Client: Which surface of the target does this binder cover?

Consultant: It lies across several strands and a neighboring helix of the class IV adenylate cyclase from Ignisphaera aggregans, where hydrophobic side chains mix with charged ones. All structures and outcomes here are computed predictions, not measurements.

Client: The target sequence is: MLKEFEIKVPVDDLEYVEKNLRKLGAIFIGFYEEHDYYVDMRPCIDLMLVDSALRIRLSKDLVKGGITSELTFKGPKERHEFAKIRKEVTVTIDSGKKMLDIFKSLGFNVTAVVLKRRKIFRYNNYRIYLDDVESLGKFVEIEFVSENENVSGVEEVFTDLVNILDLPKIFISKSYLELLLEKNLQISTSKS

The starting 64-residue minibinder, our first parent sequence, is: SRLGFATGIDDLYNNPDAELFAESFKIYEDALDREAAGDDDPEVQRIAAMSDEELFREYKAARQ

The predicted pose of the binder on its target:
Amino acid sequence: MLKEFEIKVPVDDLEYVEKNLRKLGAIFIGFYEEHDYYVDMRPCIDLMLVDSALRIRLSKDLVKGGITSELTFKGPKERHEFAKIRKEVTVTIDSGKKMLDIFKSLGFNVTAVVLKRRKIFRYNNYRIYLDDVESLGKFVEIEFVSENENVSGVEEVFTDLVNILDLPKIFISKSYLELLLEKNLQISTSKS
Amino acid sequence: SRLGFATGIDDLYNNPDAELFAESFKIYEDALDREAAGDDDPEVQRIAAMSDEELFREYKAARQ
């Protein structure tokens, strides 16, 4: 059974990390502009209360051109010290715009929009994401896939790559949605 | 911000700079790969010292 482990690290300089990845021999996969629309499903279900999310993603390929869309359900986080694990169910859809119109016609609203530009690299069993996130700043996400359910030393799996890439050892458990909503609430309470 | 994000769904589909950005990014990516391989060419080194956004602005300006 395949397990995906993910860490998120704030960074100051994405170009520095990119150069380190290329020197390491990582393979450039693509560069995307992602518009992530999170749908508020109340009164049917309070997704935030159950640590879940429904996301419509419009993703523009900045290298090859073209726009793809996805609908994703993200389930509650499983407990882990510094890595995040969620059940995710994704379906490719023909039009994220029409999907948004469907939810709006049903009376649901978008809670938040997360805007990012994302460069993707692959190195061995790692996928490395270099994220420039509107309003939030710059982050590196690292995914590791293992067939071993009892991966001891999950910290070791990430520690070597974190050191090689000269990343700070600051691991963020919150999603971009959670970070954005916290920032917006803080701004609202400060200015009122 | 880097190039500015689209302000809405329609702007995502209708970015007039998309083709120019893709062209400049290929030049940028090639320079980064050549630098990583030890290429000492001064133009490679100059481009590799920039961001992709900086190269795009230069590239666009040269075409005006």

The first variant puts isoleucine in place of Phe5, a binder loop residue against target Glu33 and Arg117, and tyrosine in place of Asp33, which salt-bridges target Arg22 from helix 2. What happens?

Consultant: The pair is expected to reduce affinity. Ile5 keeps both partners and adds target His35, Leu115 and Lys116, but Tyr33 finds no lasting contact, and binder Leu32 and Ala36 lose packing. Loosening helix 2 may outweigh the loop's gains.

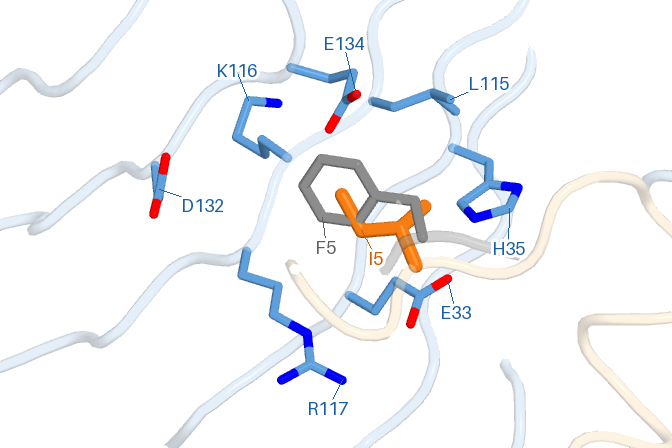
Isoleucine in place of Phe5 near target Glu33 and Arg117, with the old side chain gray, the new orange and target residues blue. In every panel, a dashed line is a polar contact in that particular model; the text goes by what most predictions agree on, which may be fewer bonds.

Client: What about methionine in place of Tyr13, which rests on target Leu58 and Ile67 from helix 1, with phenylalanine in place of Tyr28, which grazes target Glu15, Glu18 and Lys119 from helix 2?

Consultant: Affinity is expected to fall. No reliable binding arrangement emerges, so contacts cannot explain why.

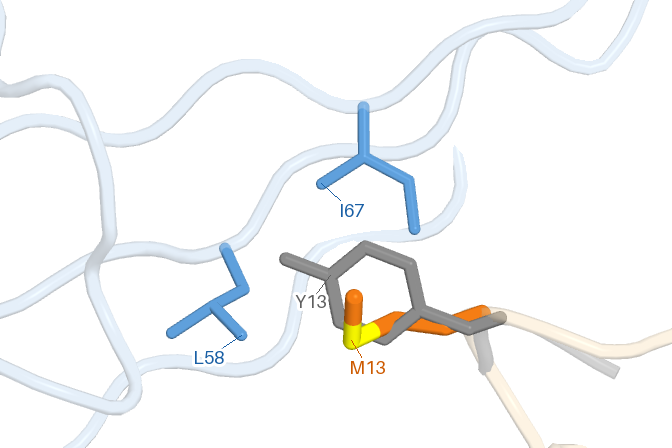
Methionine in place of Tyr13, with target Leu58 and Ile67.

Client: And, in helix 2, leucine in place of Phe21, which contacts target Phe31 and Leu62, plus glutamine in place of Asp33, the partner of target Arg22?

Consultant: These are expected to reduce affinity. The binder's placement is uncertain; losing either the aromatic ring or the charge could matter.

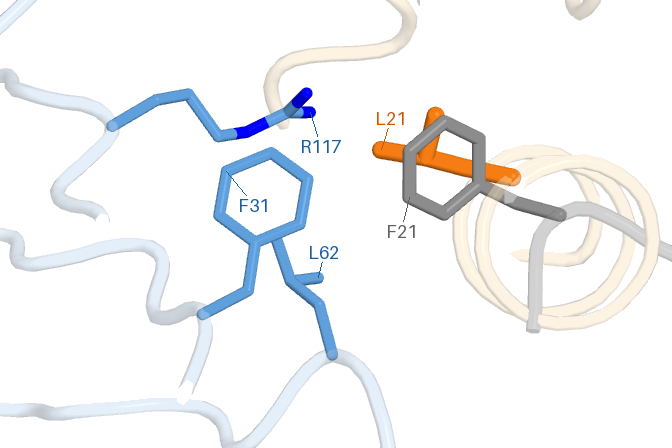
Leucine in place of Phe21, with target Phe31 and Leu62.

Client: Binder Glu29 salt-bridges target Arg22 and touches target Phe28, while binder Leu32 lies against target Glu18, Lys19 and Arg22. What of glutamine in place of Glu29 and isoleucine in place of Leu32?

Consultant: Expected affinity is about unchanged, so the parent sequence stays. Gln29 still touches target Phe28 and hydrogen-bonds to Arg22, suggesting a neutral polar group can serve here. Ile32 retains only target Arg22, and binder Ala36 loses its packing.

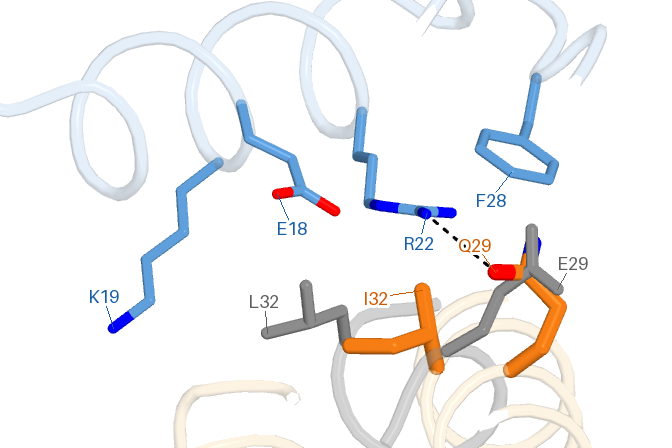
Glutamine in place of Glu29 and isoleucine in place of Leu32, with target Arg22 and Phe28.

Client: Suppose valine goes in place of that same Glu29, with phenylalanine in place of the lightly engaged Tyr28?

Consultant: That is expected to reduce affinity, and it yields no dependable pose. Valine's side chain cannot hydrogen-bond to target Arg22, but the lost tyrosine hydroxyl might also contribute.

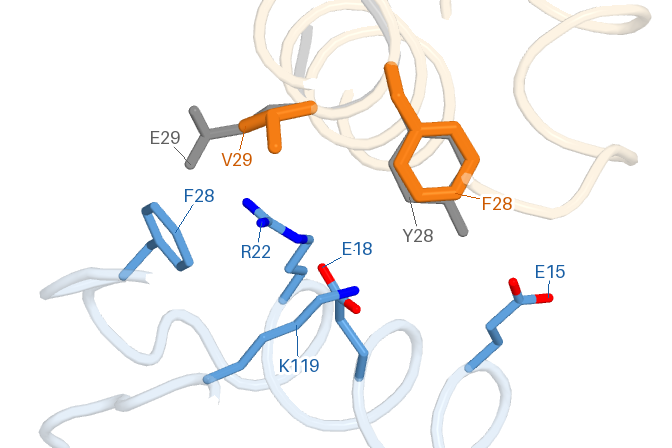
Valine in place of Glu29 and phenylalanine in place of Tyr28, with target Glu18, Arg22 and Phe28.

Client: How about asparagine in place of Phe5, against target Glu33 and Arg117, and tyrosine in place of Phe21, against target Phe31 and Leu62?

Consultant: Reduced affinity is expected. The geometry is unresolved, though both mutations add polarity where nonpolar rings provide packing.

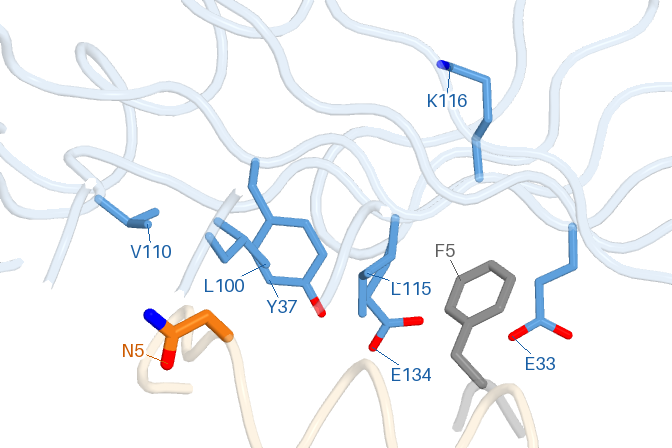
Asparagine in place of Phe5, overlaid on the parent sequence's pose, with target Glu33, Leu115 and Lys116.

Client: And lysine in place of Arg2, a loop residue salt-bridging target Asp132, with leucine in place of Lys26, which has no stable target partner?

Consultant: This variant is expected to reduce affinity. Lysine preserves the charge at position 2, but without a trustworthy pose the cause stays open.

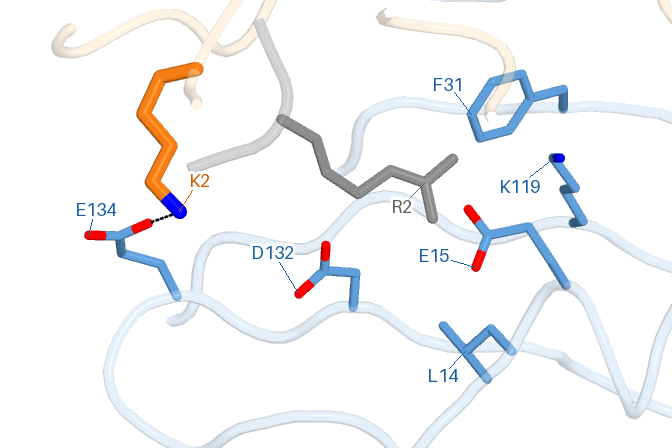
Lysine in place of Arg2, with target Asp132 and Glu134.

Client: What about proline in place of Gly4, which brushes target Arg117 from the loop, and asparagine in place of Glu29, beside target Arg22 and Phe28?

Consultant: Together they are expected to enhance affinity greatly, and both enter the parent sequence. Pro4 makes a backbone hydrogen bond to target Arg117. Asn29 holds target Arg22 through backbone and side-chain hydrogen bonds and still touches Phe28. Binder Ala22 and Lys26 reach target Val63, although binder Leu32 leaves target Lys19 and binder Arg2 nears the similarly charged target Arg117. Proline may stiffen the loop and asparagine may fit more closely, but their effects cannot be separated.

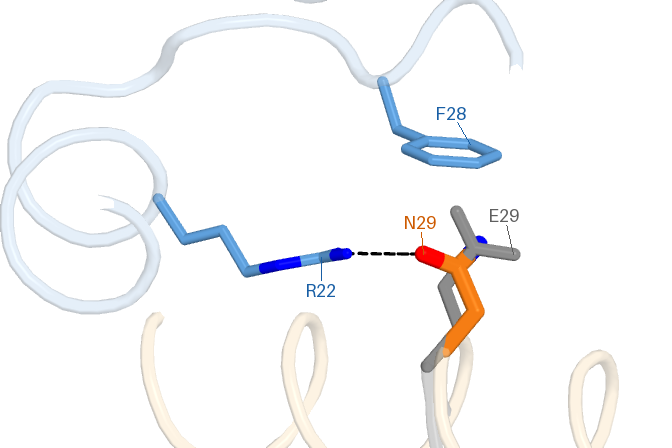
Asparagine in place of Glu29, with target Arg22 and Phe28.

Client: From there, what of tyrosine in place of Asp33, paired with target Arg22, and phenylalanine in place of Ala49, which skims target Lys19 from helix 3?

Consultant: Expected affinity drops sharply. Tyr33 lies against target Arg22 and Phe28 and hydrogen-bonds to the backbone of target Ala26 and Phe28, while Phe49 remains peripheral. The added contacts may be poor compensation for the salt bridge.

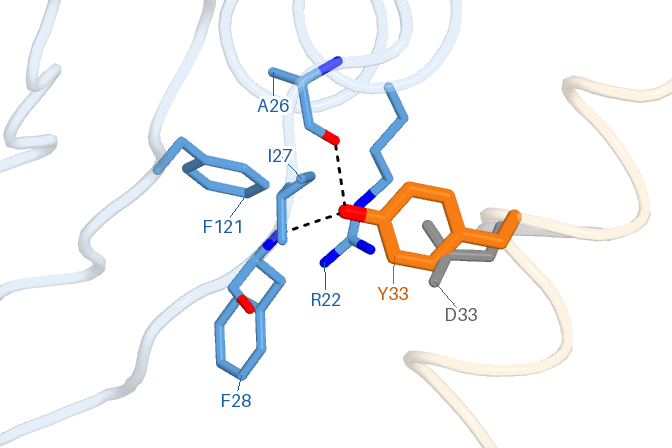
Tyrosine in place of Asp33, with target Arg22, Ala26 and Phe28.

Client: And phenylalanine in place of Arg2, now near target Arg117, with methionine in place of Ala36, which meets target Arg22 and Lys23 from helix 2?

Consultant: They are expected to reduce affinity greatly. Phe2 has no consistent partner, and Met36 keeps alanine's. Binder Lys26 leaves target Val63, yet binder Ser1 gains target Arg117, and binder Leu32 and Met50 gain target Lys19. These contacts do not explain so large a loss.

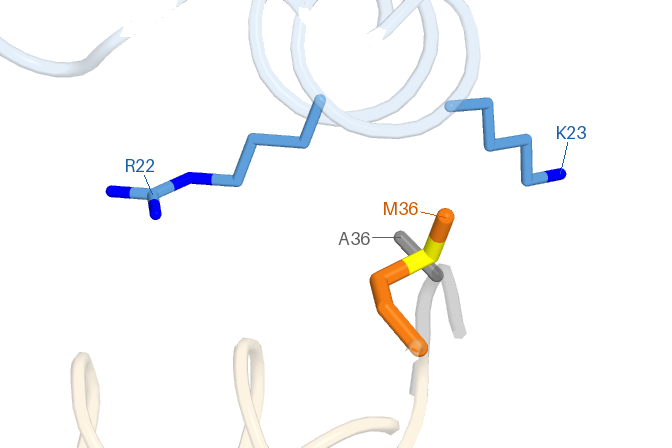
Methionine in place of Ala36, with target Arg22 and Lys23.

Client: What about aspartate in place of Ile9, nestled against target Tyr37, Leu58 and Lys97 from helix 1, and glutamate in place of Asn29, which hydrogen-bonds to target Arg22?

Consultant: A large reduction in affinity is expected. Asp9 only grazes target Lys97, Glu29 keeps only target Phe28, and packing on target Val63 disappears. A charge probably suits the hydrophobic patch poorly, though losing Asn29 may share the blame.

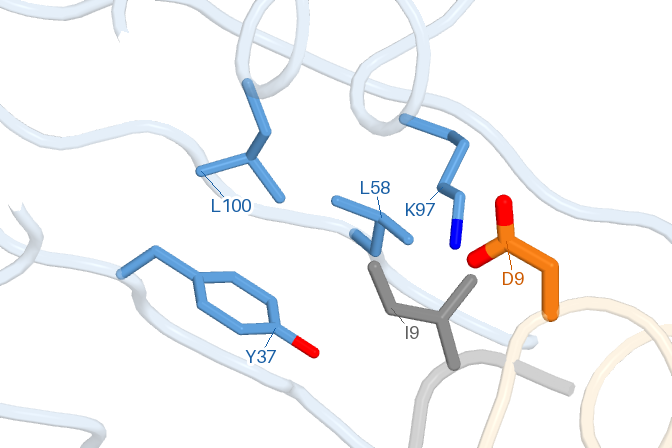
Aspartate in place of Ile9, with target Tyr37, Leu58 and Lys97.

Client: And glutamate alone in place of Tyr13, which now rests on target Ile67?

Consultant: It is expected to enhance affinity and joins the parent sequence. Glu13 still touches target Ile67, while binder Leu12 loses target Leu58. The ring appears dispensable, but no new contact accounts for the gain.

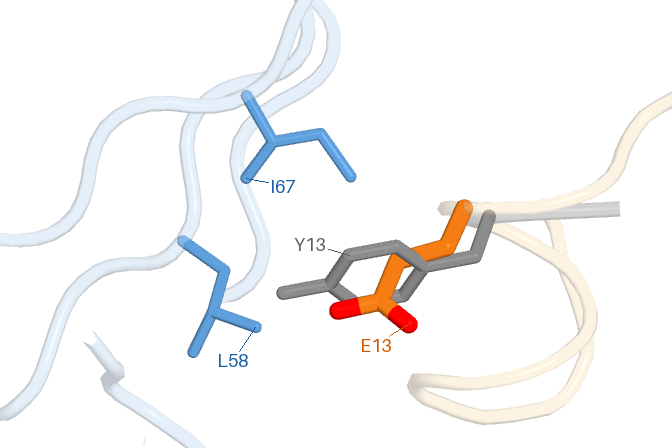
Glutamate in place of Tyr13, with target Leu58 and Ile67.

Client: How about aspartate in place of Glu35, just reaching target Lys19, with leucine in place of Asp52, which salt-bridges target Lys119 from helix 4?

Consultant: Affinity is expected to decline. Leu52 trades the bridge for packing against target Phe31, Asp35 has no firm contact, and binder Leu32 leaves target Glu18.

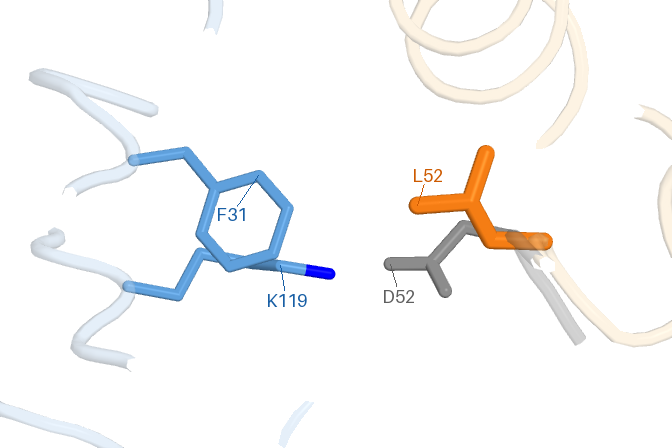
Leucine in place of Asp52, with target Phe31 and Lys119.

Client: What if leucine in place of Asp52, the partner of target Lys119, is the only mutation?

Consultant: That too is expected to reduce affinity. Leu52 again meets target Phe31, suggesting the salt bridge is worth more than this hydrophobic contact.

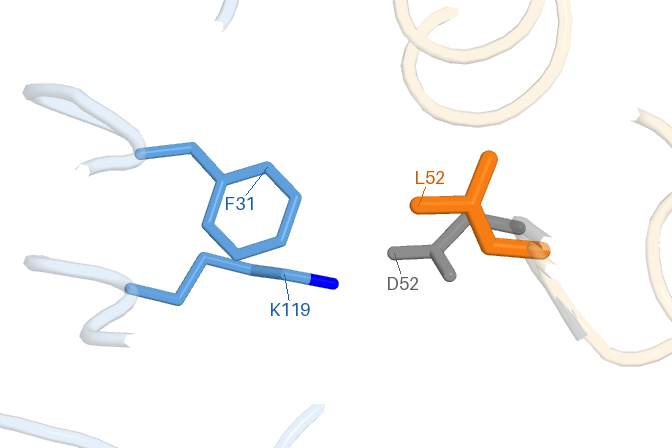
Leucine in place of Asp52, shown beside target Phe31 and Lys119.

Client: And serine in place of Gly8, a loop residue brushing target His35 and Tyr37, with glutamine in place of Leu32, now against target Glu18 and Arg22?

Consultant: The pair is expected to enhance affinity, and both carry forward. Ser8 makes no persistent contact, while Gln32 hydrogen-bonds to target Lys19 and stays against Arg22. Binder Tyr28 gains packing and a hydrogen bond with target Glu18, and binder Glu53 salt-bridges target Arg117. Glutamine plausibly suits this charged helix, though serine could help indirectly.

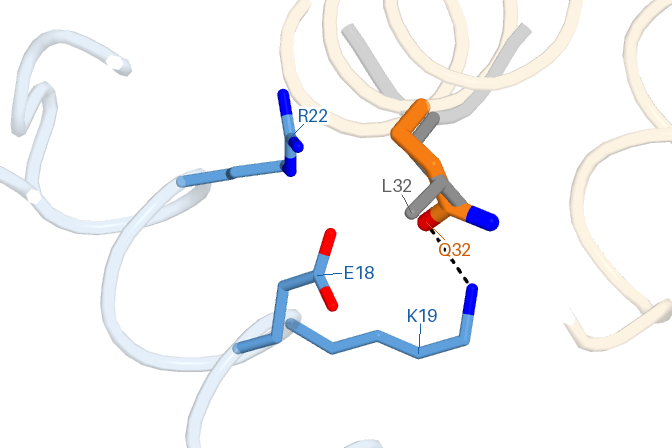
Glutamine in place of Leu32, with target Glu18, Lys19 and Arg22.

Client: Which design is best overall?

Consultant: That variant, carrying Pro4, Ser8, Glu13, Asn29 and Gln32. Its interface is confidently predicted, and its expected affinity is far above the starting design's.

Its sequence is: SRLPFATSIDDLENNPDAELFAESFKIYNDAQDREAAGDDDPEVQRIAAMSDEELFREYKAARQ

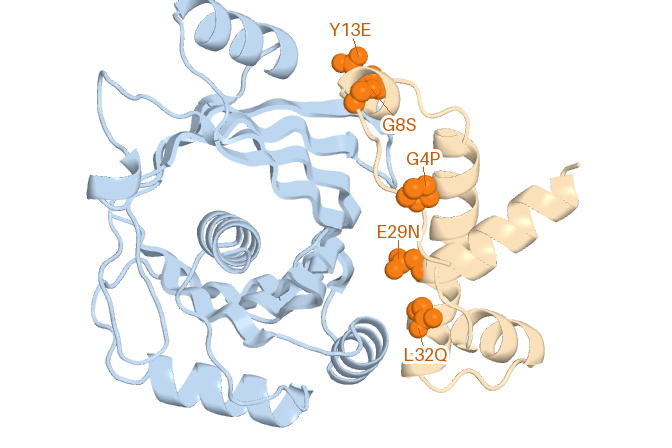
The final complex, with the target pale blue, the binder pale orange and side chains that differ from the start as orange spheres.

Client: So what does this target want from a binder?

Consultant: The predictions favor hydrophobic side chains over the strands: binder Phe5 against target Leu115 and Arg117, Ile9 against target Tyr37 and Leu58, Leu12 against target His35 and Ile67, and Phe21 and Phe25 around target Phe31. Glutamate is favored over tyrosine at binder position 13.

Facing target Lys19 and Arg22, they favor amides at binder positions 29 and 32, introduced alongside Pro4 and Ser8 respectively. Binder Arg2, Asp10, Asp33 and Asp52 supply complementary charges to target Asp132, Lys97, Arg22 and Lys119, in that order.

They argue most directly against trading the Asp52 salt bridge for hydrophobic packing. On the evidence of paired mutations only, they also discourage a negative charge at binder position 9 and replacing binder Arg2, Phe5, Phe21, Tyr28 or Asp33.